Designing a minibinder for a carboxypeptidase regulatory-like domain

The target is a carboxypeptidase regulatory-like domain-containing protein from Pirellulaceae.

Target sequence: MLAGCEEAKPGLKGVQGKVTVDGQPAPEGSQVSFNLVGGSYSFTTRTSATGEYSYLPPPQAPLEAGEYEVAVLPPPSQTTTDETGLSIEVKTKGAPKNYGKFSDPKSSGIKATLGGEVITLDIAVET

Starting binder sequence: MSLVEKLFYKYFQDLSPEEFEEFLEFFEYVVENNGLKIETEKDVRWFIKNFSSQIEQFLKALKAQ

The predicted pose of the binder on its target:
Amino acid sequence: MLAGCEEAKPGLKGVQGKVTVDGQPAPEGSQVSFNLVGGSYSFTTRTSATGEYSYLPPPQAPLEAGEYEVAVLPPPSQTTTDETGLSIEVKTKGAPKNYGKFSDPKSSGIKATLGGEVITLDIAVET
Amino acid sequence: MSLVEKLFYKYFQDLSPEEFEEFLEFFEYVVENNGLKIETEKDVRWFIKNFSSQIEQFLKALKAQ
């Protein structure tokens, strides 16, 4: 395996990087959504316990080349029951309920060009 | 079948048994190589929503054979 800075190869990750939230690694399972501009193609990956993420396209569904708008969402919600018996969403420690403008690809201000060589995209979310 | 496999079977009733096994291989590839944890009904719904493009590409390629 190459160190990732020589040339793009078939089957390599399309994107990799690290997500921080207010300077700390994003909570494990934070969602990083890539949405093709001018089309409907998208994919979502999740951060590790250290805030790192990557996306390796499956051979049956190759990455579509182009410009992407990026969103970061908190880990999929957990639910619990409050004192009245109503289900409520539980905020994961260190993860706000959403990340404001960063949770909408059209408002995040984060863009990436994918489909060529593997890129590194580090994302800093501010809440 | 596992819970996850039964749930996918309900979403993809139009696939032949052979085609459904190919879908499961595609699904497992995506999960294993992208660090996903798909274990509950909520996870299955999340996957179908968030990987709809990849599922569509897979199905088109499968049917074009």

All structures and outcomes described here are computed predictions, and none comes from an experiment.

1. What happens with L36E, in a binder loop where leucine rests against the target's R46? The swap is predicted to destabilize the complex severely, and the starting binder remains the working design. No reliable bound arrangement emerges. Although glutamate could in principle pair with arginine, this spot may need a nonpolar side chain.

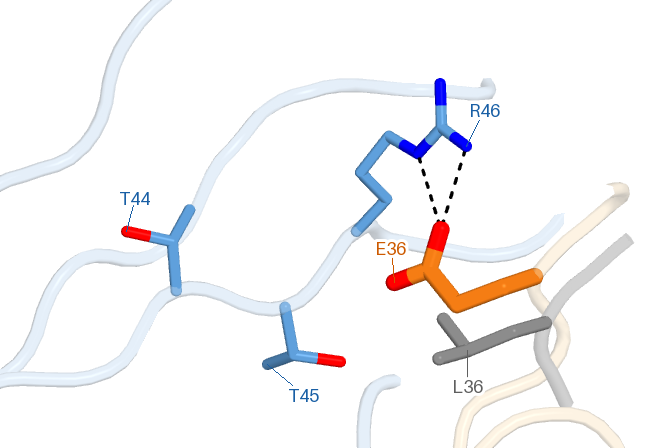
L36E near target T44, T45 and R46, with the old side chain gray, the new one orange and target residues blue. The close-ups each come from a single predicted structure, whose polar contacts are dashed; the discussion ignores those that don't recur across predictions.

2. How does Q54P fare in the binder's third helix, where glutamine hydrogen-bonds to target Y41 and the S42 backbone and touches A61? It is predicted to boost binding greatly and gives the new working design. Proline nestles against target Y41, F43 and Y55, while binder N34 gains hydrogen bonds to target S54 and the Y55 backbone. A compact nonpolar ring probably suits this aromatic patch, despite proline's tendency to disrupt helices.

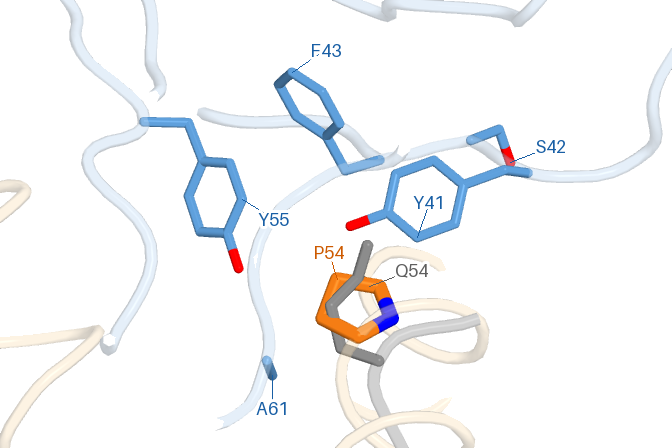
Q54P with target Y41, S42, F43, Y55 and A61.

3. What does N50L+Q57L do, given that binder N50 hydrogen-bonds to target T44, and Q57 touches target A61 and P62 and bonds to the P62 backbone? The result is a far poorer predicted binder. The leucines keep the same neighbors, and the backbone bond to T44 survives, but the side-chain hydrogen bonds disappear. Their loss may matter, though neither swap is tested alone.

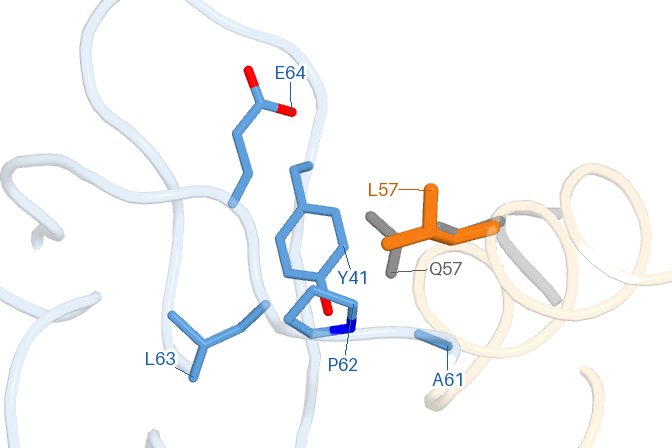
Q57L with target Y41, A61, P62, L63 and E64.

4. And N50I+F51V+Q57L, which alters the same positions plus binder F51, a ring lying against target T44 and Y55? This is predicted to be highly damaging. I50 makes no hydrogen bond to T44, V51 loses Y55 and only grazes T44, and L57 again lacks the bond to P62. Isoleucine and valine branch close to the backbone, which may also make them awkward in this helix.

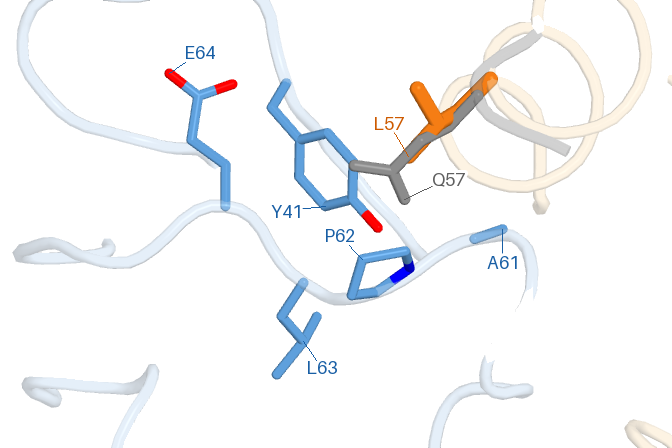
Q57L beside target Y41, A61, P62, L63 and E64.

5. What follows from V30S+F58M+A61Y, where binder V30 touches target P58, F58 touches target Q60, and binder A61 only brushes Q60? The swaps are predicted to diminish binding. Y61 reaches Q60 and M58 shifts to target A61, but S30 has no lasting contact and binder N34 loses some hydrogen bonds. Removing nonpolar cover from P58 is one plausible cause.

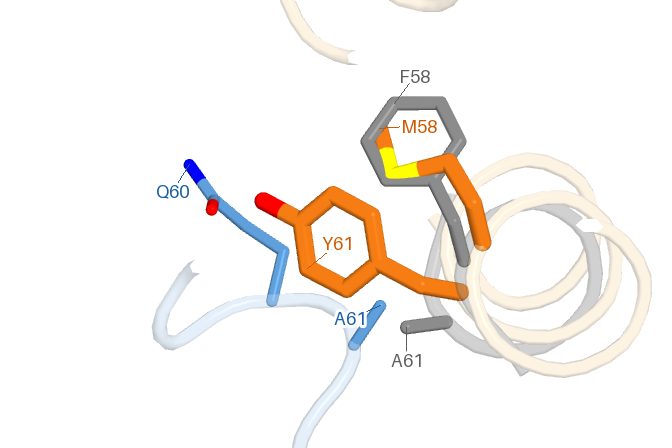
F58M and A61Y with target Q60 and A61.

6. How about Y29L+Q57L, replacing a tyrosine that leans on target P58 and the glutamine bonded to the target's P62 backbone? The pair is predicted to destabilize the complex. L29 still meets P58, while L57 touches A61 and P62 without a hydrogen bond. Q57L is common to several setbacks, suggesting that this position prefers a polar tip, although other swaps always accompany it.

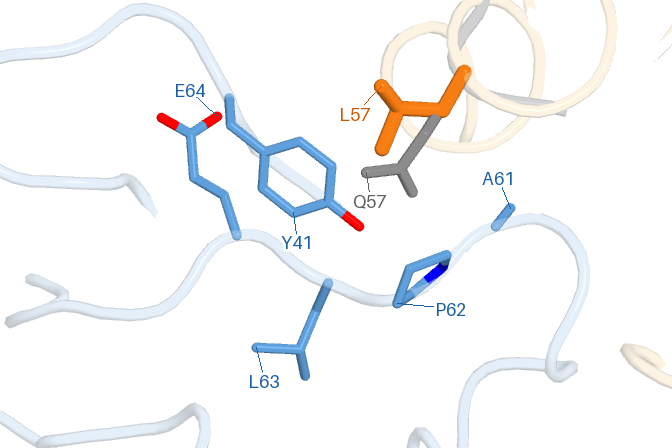
Q57L near target Y41, A61, P62, L63 and E64.

7. What comes of F8L+E28R+P54Q, when binder F8 and E28 have no steady partner and P54 sits against target Y41, F43 and Y55? It is predicted to diminish binding sharply. L8 and R28 stay off the target. Q54 regains its earlier hydrogen bonds but leaves F43 and Y55, and the salt bridge from binder D43 to target R46 goes too. Since this reverses trial 2, losing proline is the likeliest explanation.

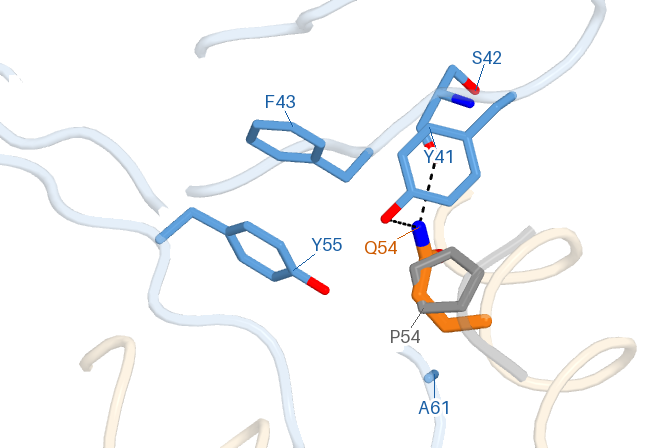
P54Q with target Y41, S42, F43, Y55 and A61.

8. How does L36Q+A61Y perform, changing the leucine against target R46 and the alanine that skims target Q60? It makes a poorer predicted binder. Q36 hydrogen-bonds to target T45 and R46, and Y61 lies against Q60, while binder W46 loses touch with T45. The new bonds may not repay the cost of drawing glutamine away from water.

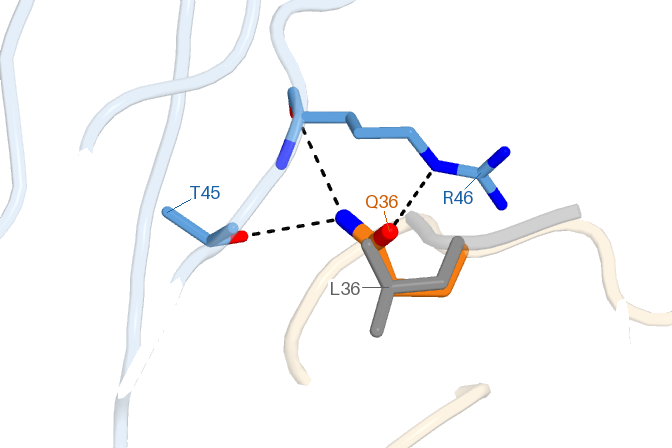
L36Q with target T45 and R46.

9. What is the effect of F51Y+S53G+F58V, where F51 contacts target T44 and Y55, S53 touches target Y41 and bonds to the S42 backbone, and F58 meets target Q60? The set is predicted to destabilize the complex strongly. Y51 adds hydrogen bonds to target T44 and T45, G53 keeps only a backbone bond to S42, and V58 moves to target A61. Lost contact with Y41, a helix loosened by glycine or a crowded tyrosine hydroxyl could each contribute.

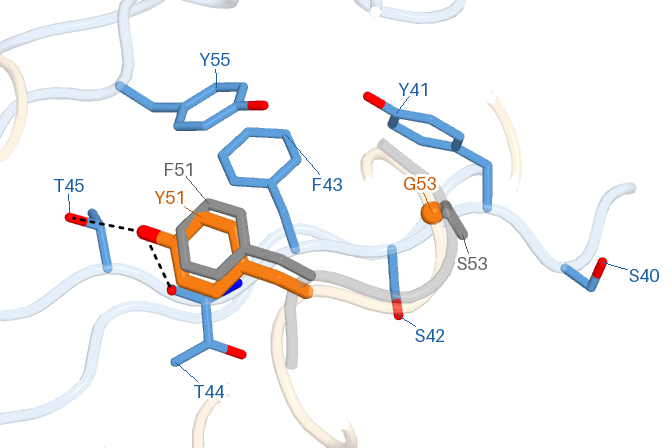
F51Y and S53G with target S40, Y41, S42, F43, T44, T45 and Y55.

10. Where does K42E+P54S lead, exchanging a lysine hydrogen-bonded to target S77 and the proline in the aromatic patch? It is predicted to be very damaging. E42 touches target T79 instead, and S54 hydrogen-bonds to target Y41 and Y55 but misses F43. As with glutamine, polar bonds seem a poor substitute for proline's fit, though K42E may share the cost.

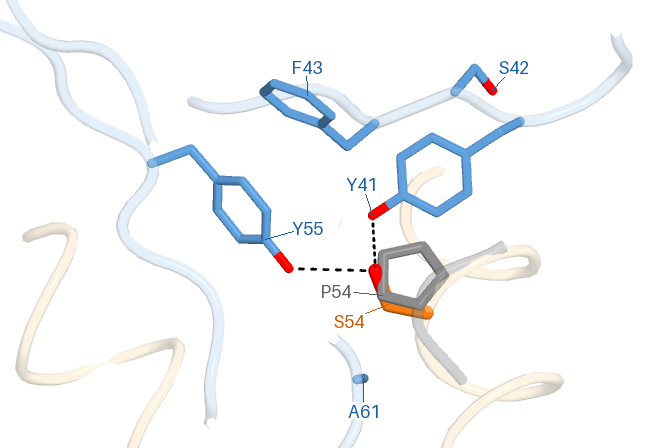
P54S with target Y41, S42, F43, Y55 and A61.

11. What does L36Q do alone, in place of the leucine beside target R46? It is predicted to diminish binding. Glutamine still touches R46 and adds hydrogen bonds to its backbone and to target T45. This swap could therefore account for trial 8, and together with L36E it suggests that leucine's nonpolar surface is worth more here than polar bonding.

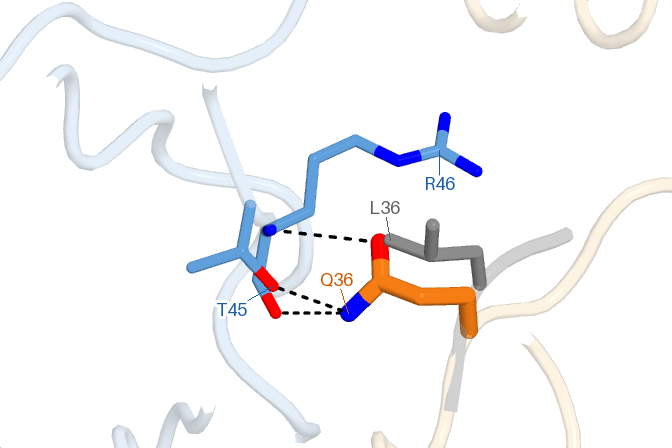
L36Q beside target T45 and R46.

12. What about Y29E+L36P, at binder positions touching target P58 and R46, respectively? This yields a much poorer predicted binder. Both contacts persist, but neighboring binder K37 loses its salt bridge to target E28 and its backbone bond to R46. Proline may distort the binder's loop, and glutamate may be ill suited to covering P58.

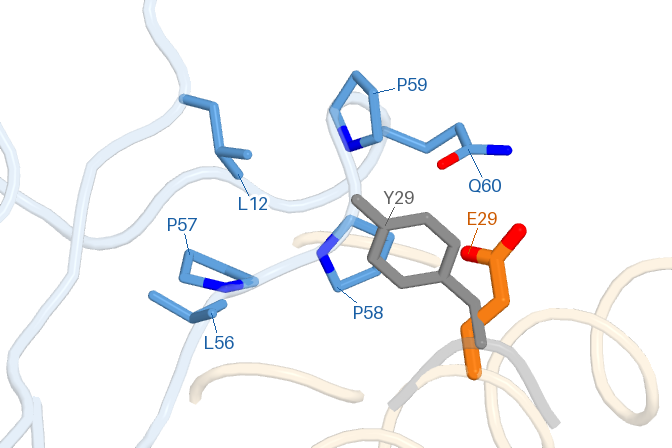
Y29E with target L12, L56, P57, P58, P59 and Q60.

13. How does V31T+Q57K turn out, given that binder V31 has no steady target contact and Q57 touches target A61 and P62 and bonds to the P62 backbone? The pair is predicted to stabilize the complex and is carried into the working design. T31 stays off the target, while K57 keeps A61 and forms a salt bridge with target E64. That charge pairing, unavailable to glutamine or leucine, is the likely benefit, though it is not isolated.

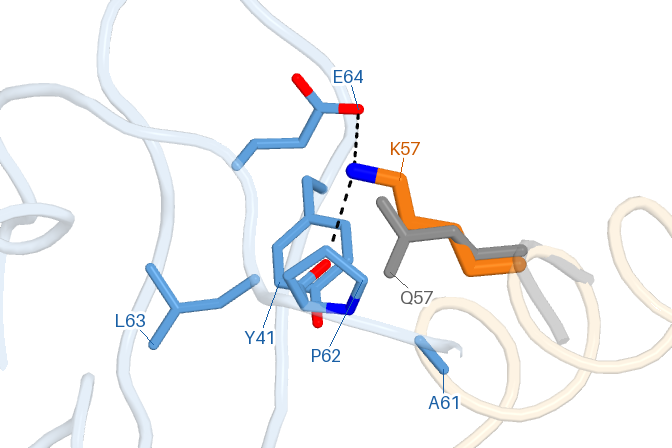
Q57K with target Y41, A61, P62, L63 and E64.

14. What happens with N33L+N34L in the second helix, where N33 hardly reaches target S54 and L56, and N34 hydrogen-bonds to S54 and the backbone of target Y55 and L56? The swaps are predicted to diminish binding drastically. L33 touches L56 and L34 touches target T45 and Y55, but N34's hydrogen bonds vanish, as does binder V30's contact with target P58. Leucine probably leaves the target's backbone groups without a partner.

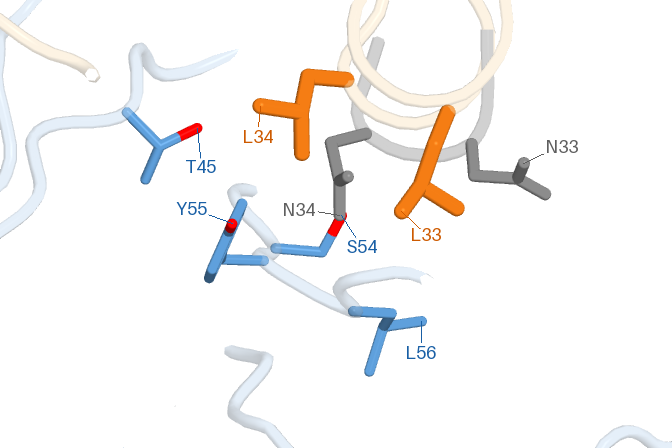
N33L and N34L with target T45, S54, Y55 and L56.

15. What results from F26M+K42L+F58M, where F26 touches target P58, K42 bonds to the target's S77 backbone and F58 touches target Q60? The swaps are predicted to be tolerated, with little net change, and are not kept. M26 meets P58 and Q60, L42 meets target Q78, and M58 meets P58 and target A61. Flexible methionines seem able to stand in for the rings, and the bond to S77 looks dispensable.

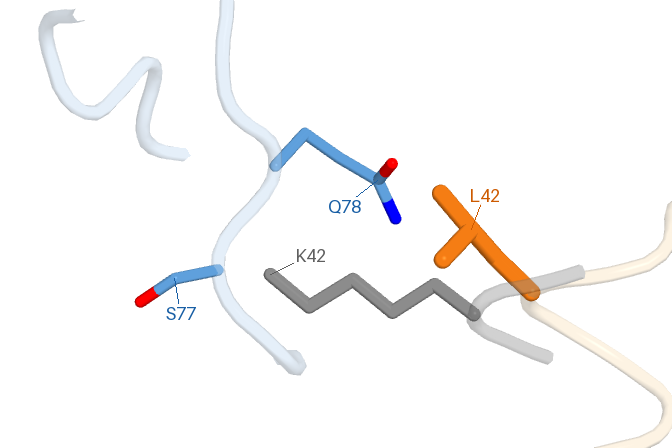
K42L with target S77 and Q78.

16. How does Y11E+K42N+F51L fare, when binder Y11 lacks a steady partner, K42 bonds to the target's S77 backbone and F51 contacts target T44 and Y55? It is predicted to be advantageous and becomes the working design. E11 stays off the target, N42 just brushes target Q78 and T79, and L51 retains Y55, while binder N34 and K57 gain contact with target L56 and P62, respectively. Leucine may let the helices settle closer while still reaching Y55, as valine did not, but no swap can be credited alone.

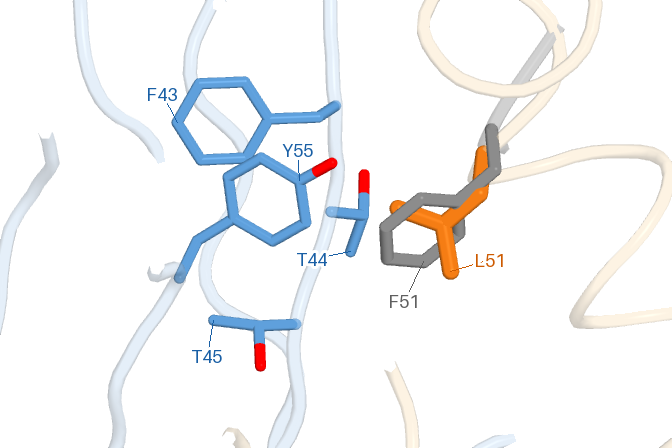
F51L with target F43, T44, T45 and Y55.

17. What does Y29S+N50A+F58W do, with Y29 lying on target P58 and P59, N50 hydrogen-bonded to target T44 and F58 against target Q60? Predicted binding is about the same, so the working design stands. S29 and W58 make only glancing contacts, and A50 keeps the backbone bond to T44 without the side-chain one. The contacts do not explain why these losses cost so little, but they caution against blaming trials 3 and 4 on N50's side-chain bond alone.

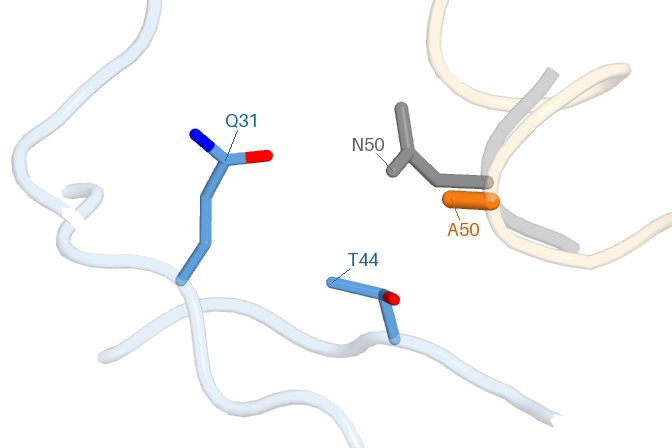
N50A with target Q31 and T44.

The best design comes from trial 16 and carries Y11E+V31T+K42N+F51L+Q54P+Q57K. It is a far better predicted binder than the start, with a confidently modelled interface.

Final binder sequence: MSLVEKLFYKEFQDLSPEEFEEFLEFFEYVTENNGLKIETENDVRWFIKNLSSPIEKFLKALKAQ

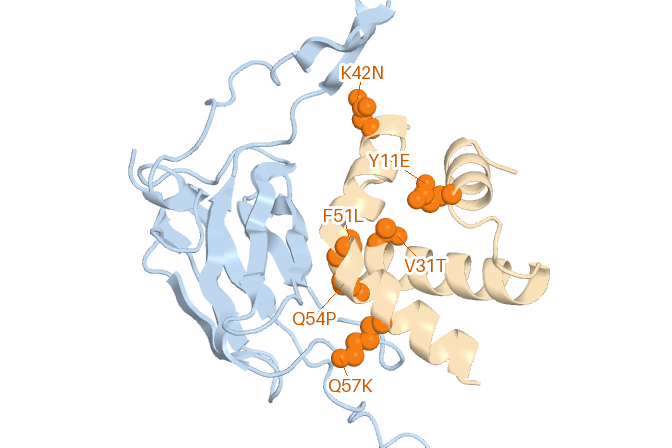
The final complex, with the target pale blue, the binder pale orange and side chains that differ from the start as orange spheres.

What does this target want from a binder? The predictions most clearly favor proline at binder position 54, against target Y41, F43 and Y55, and leucine at 36, against target T45 and R46. With evidence only from combined swaps, they also favor asparagine at 34 for the target's S54 to L56 stretch, lysine at 57 for target E64, and leucine at 51 for target Y55.

The modelled interface also rests on binder F26, Y29 and V30 covering target P58, on binder S53 and the backbone at 50 bonding to the target's S42 to T44 strand, and on W46 bonding to target Q31. Binder K37 and D43 form salt bridges with target E28 and R46. These last three binder residues are never varied, whereas positions 26, 29, 42, 50 and 58 accept some substitutions.

The predictions argue against polar side chains at binder positions 36 and 54 and, less firmly, against leucine at 34 or 57. Added hydrogen bonds bring no predicted gain in these trials when they displace a well-fitting nonpolar side chain.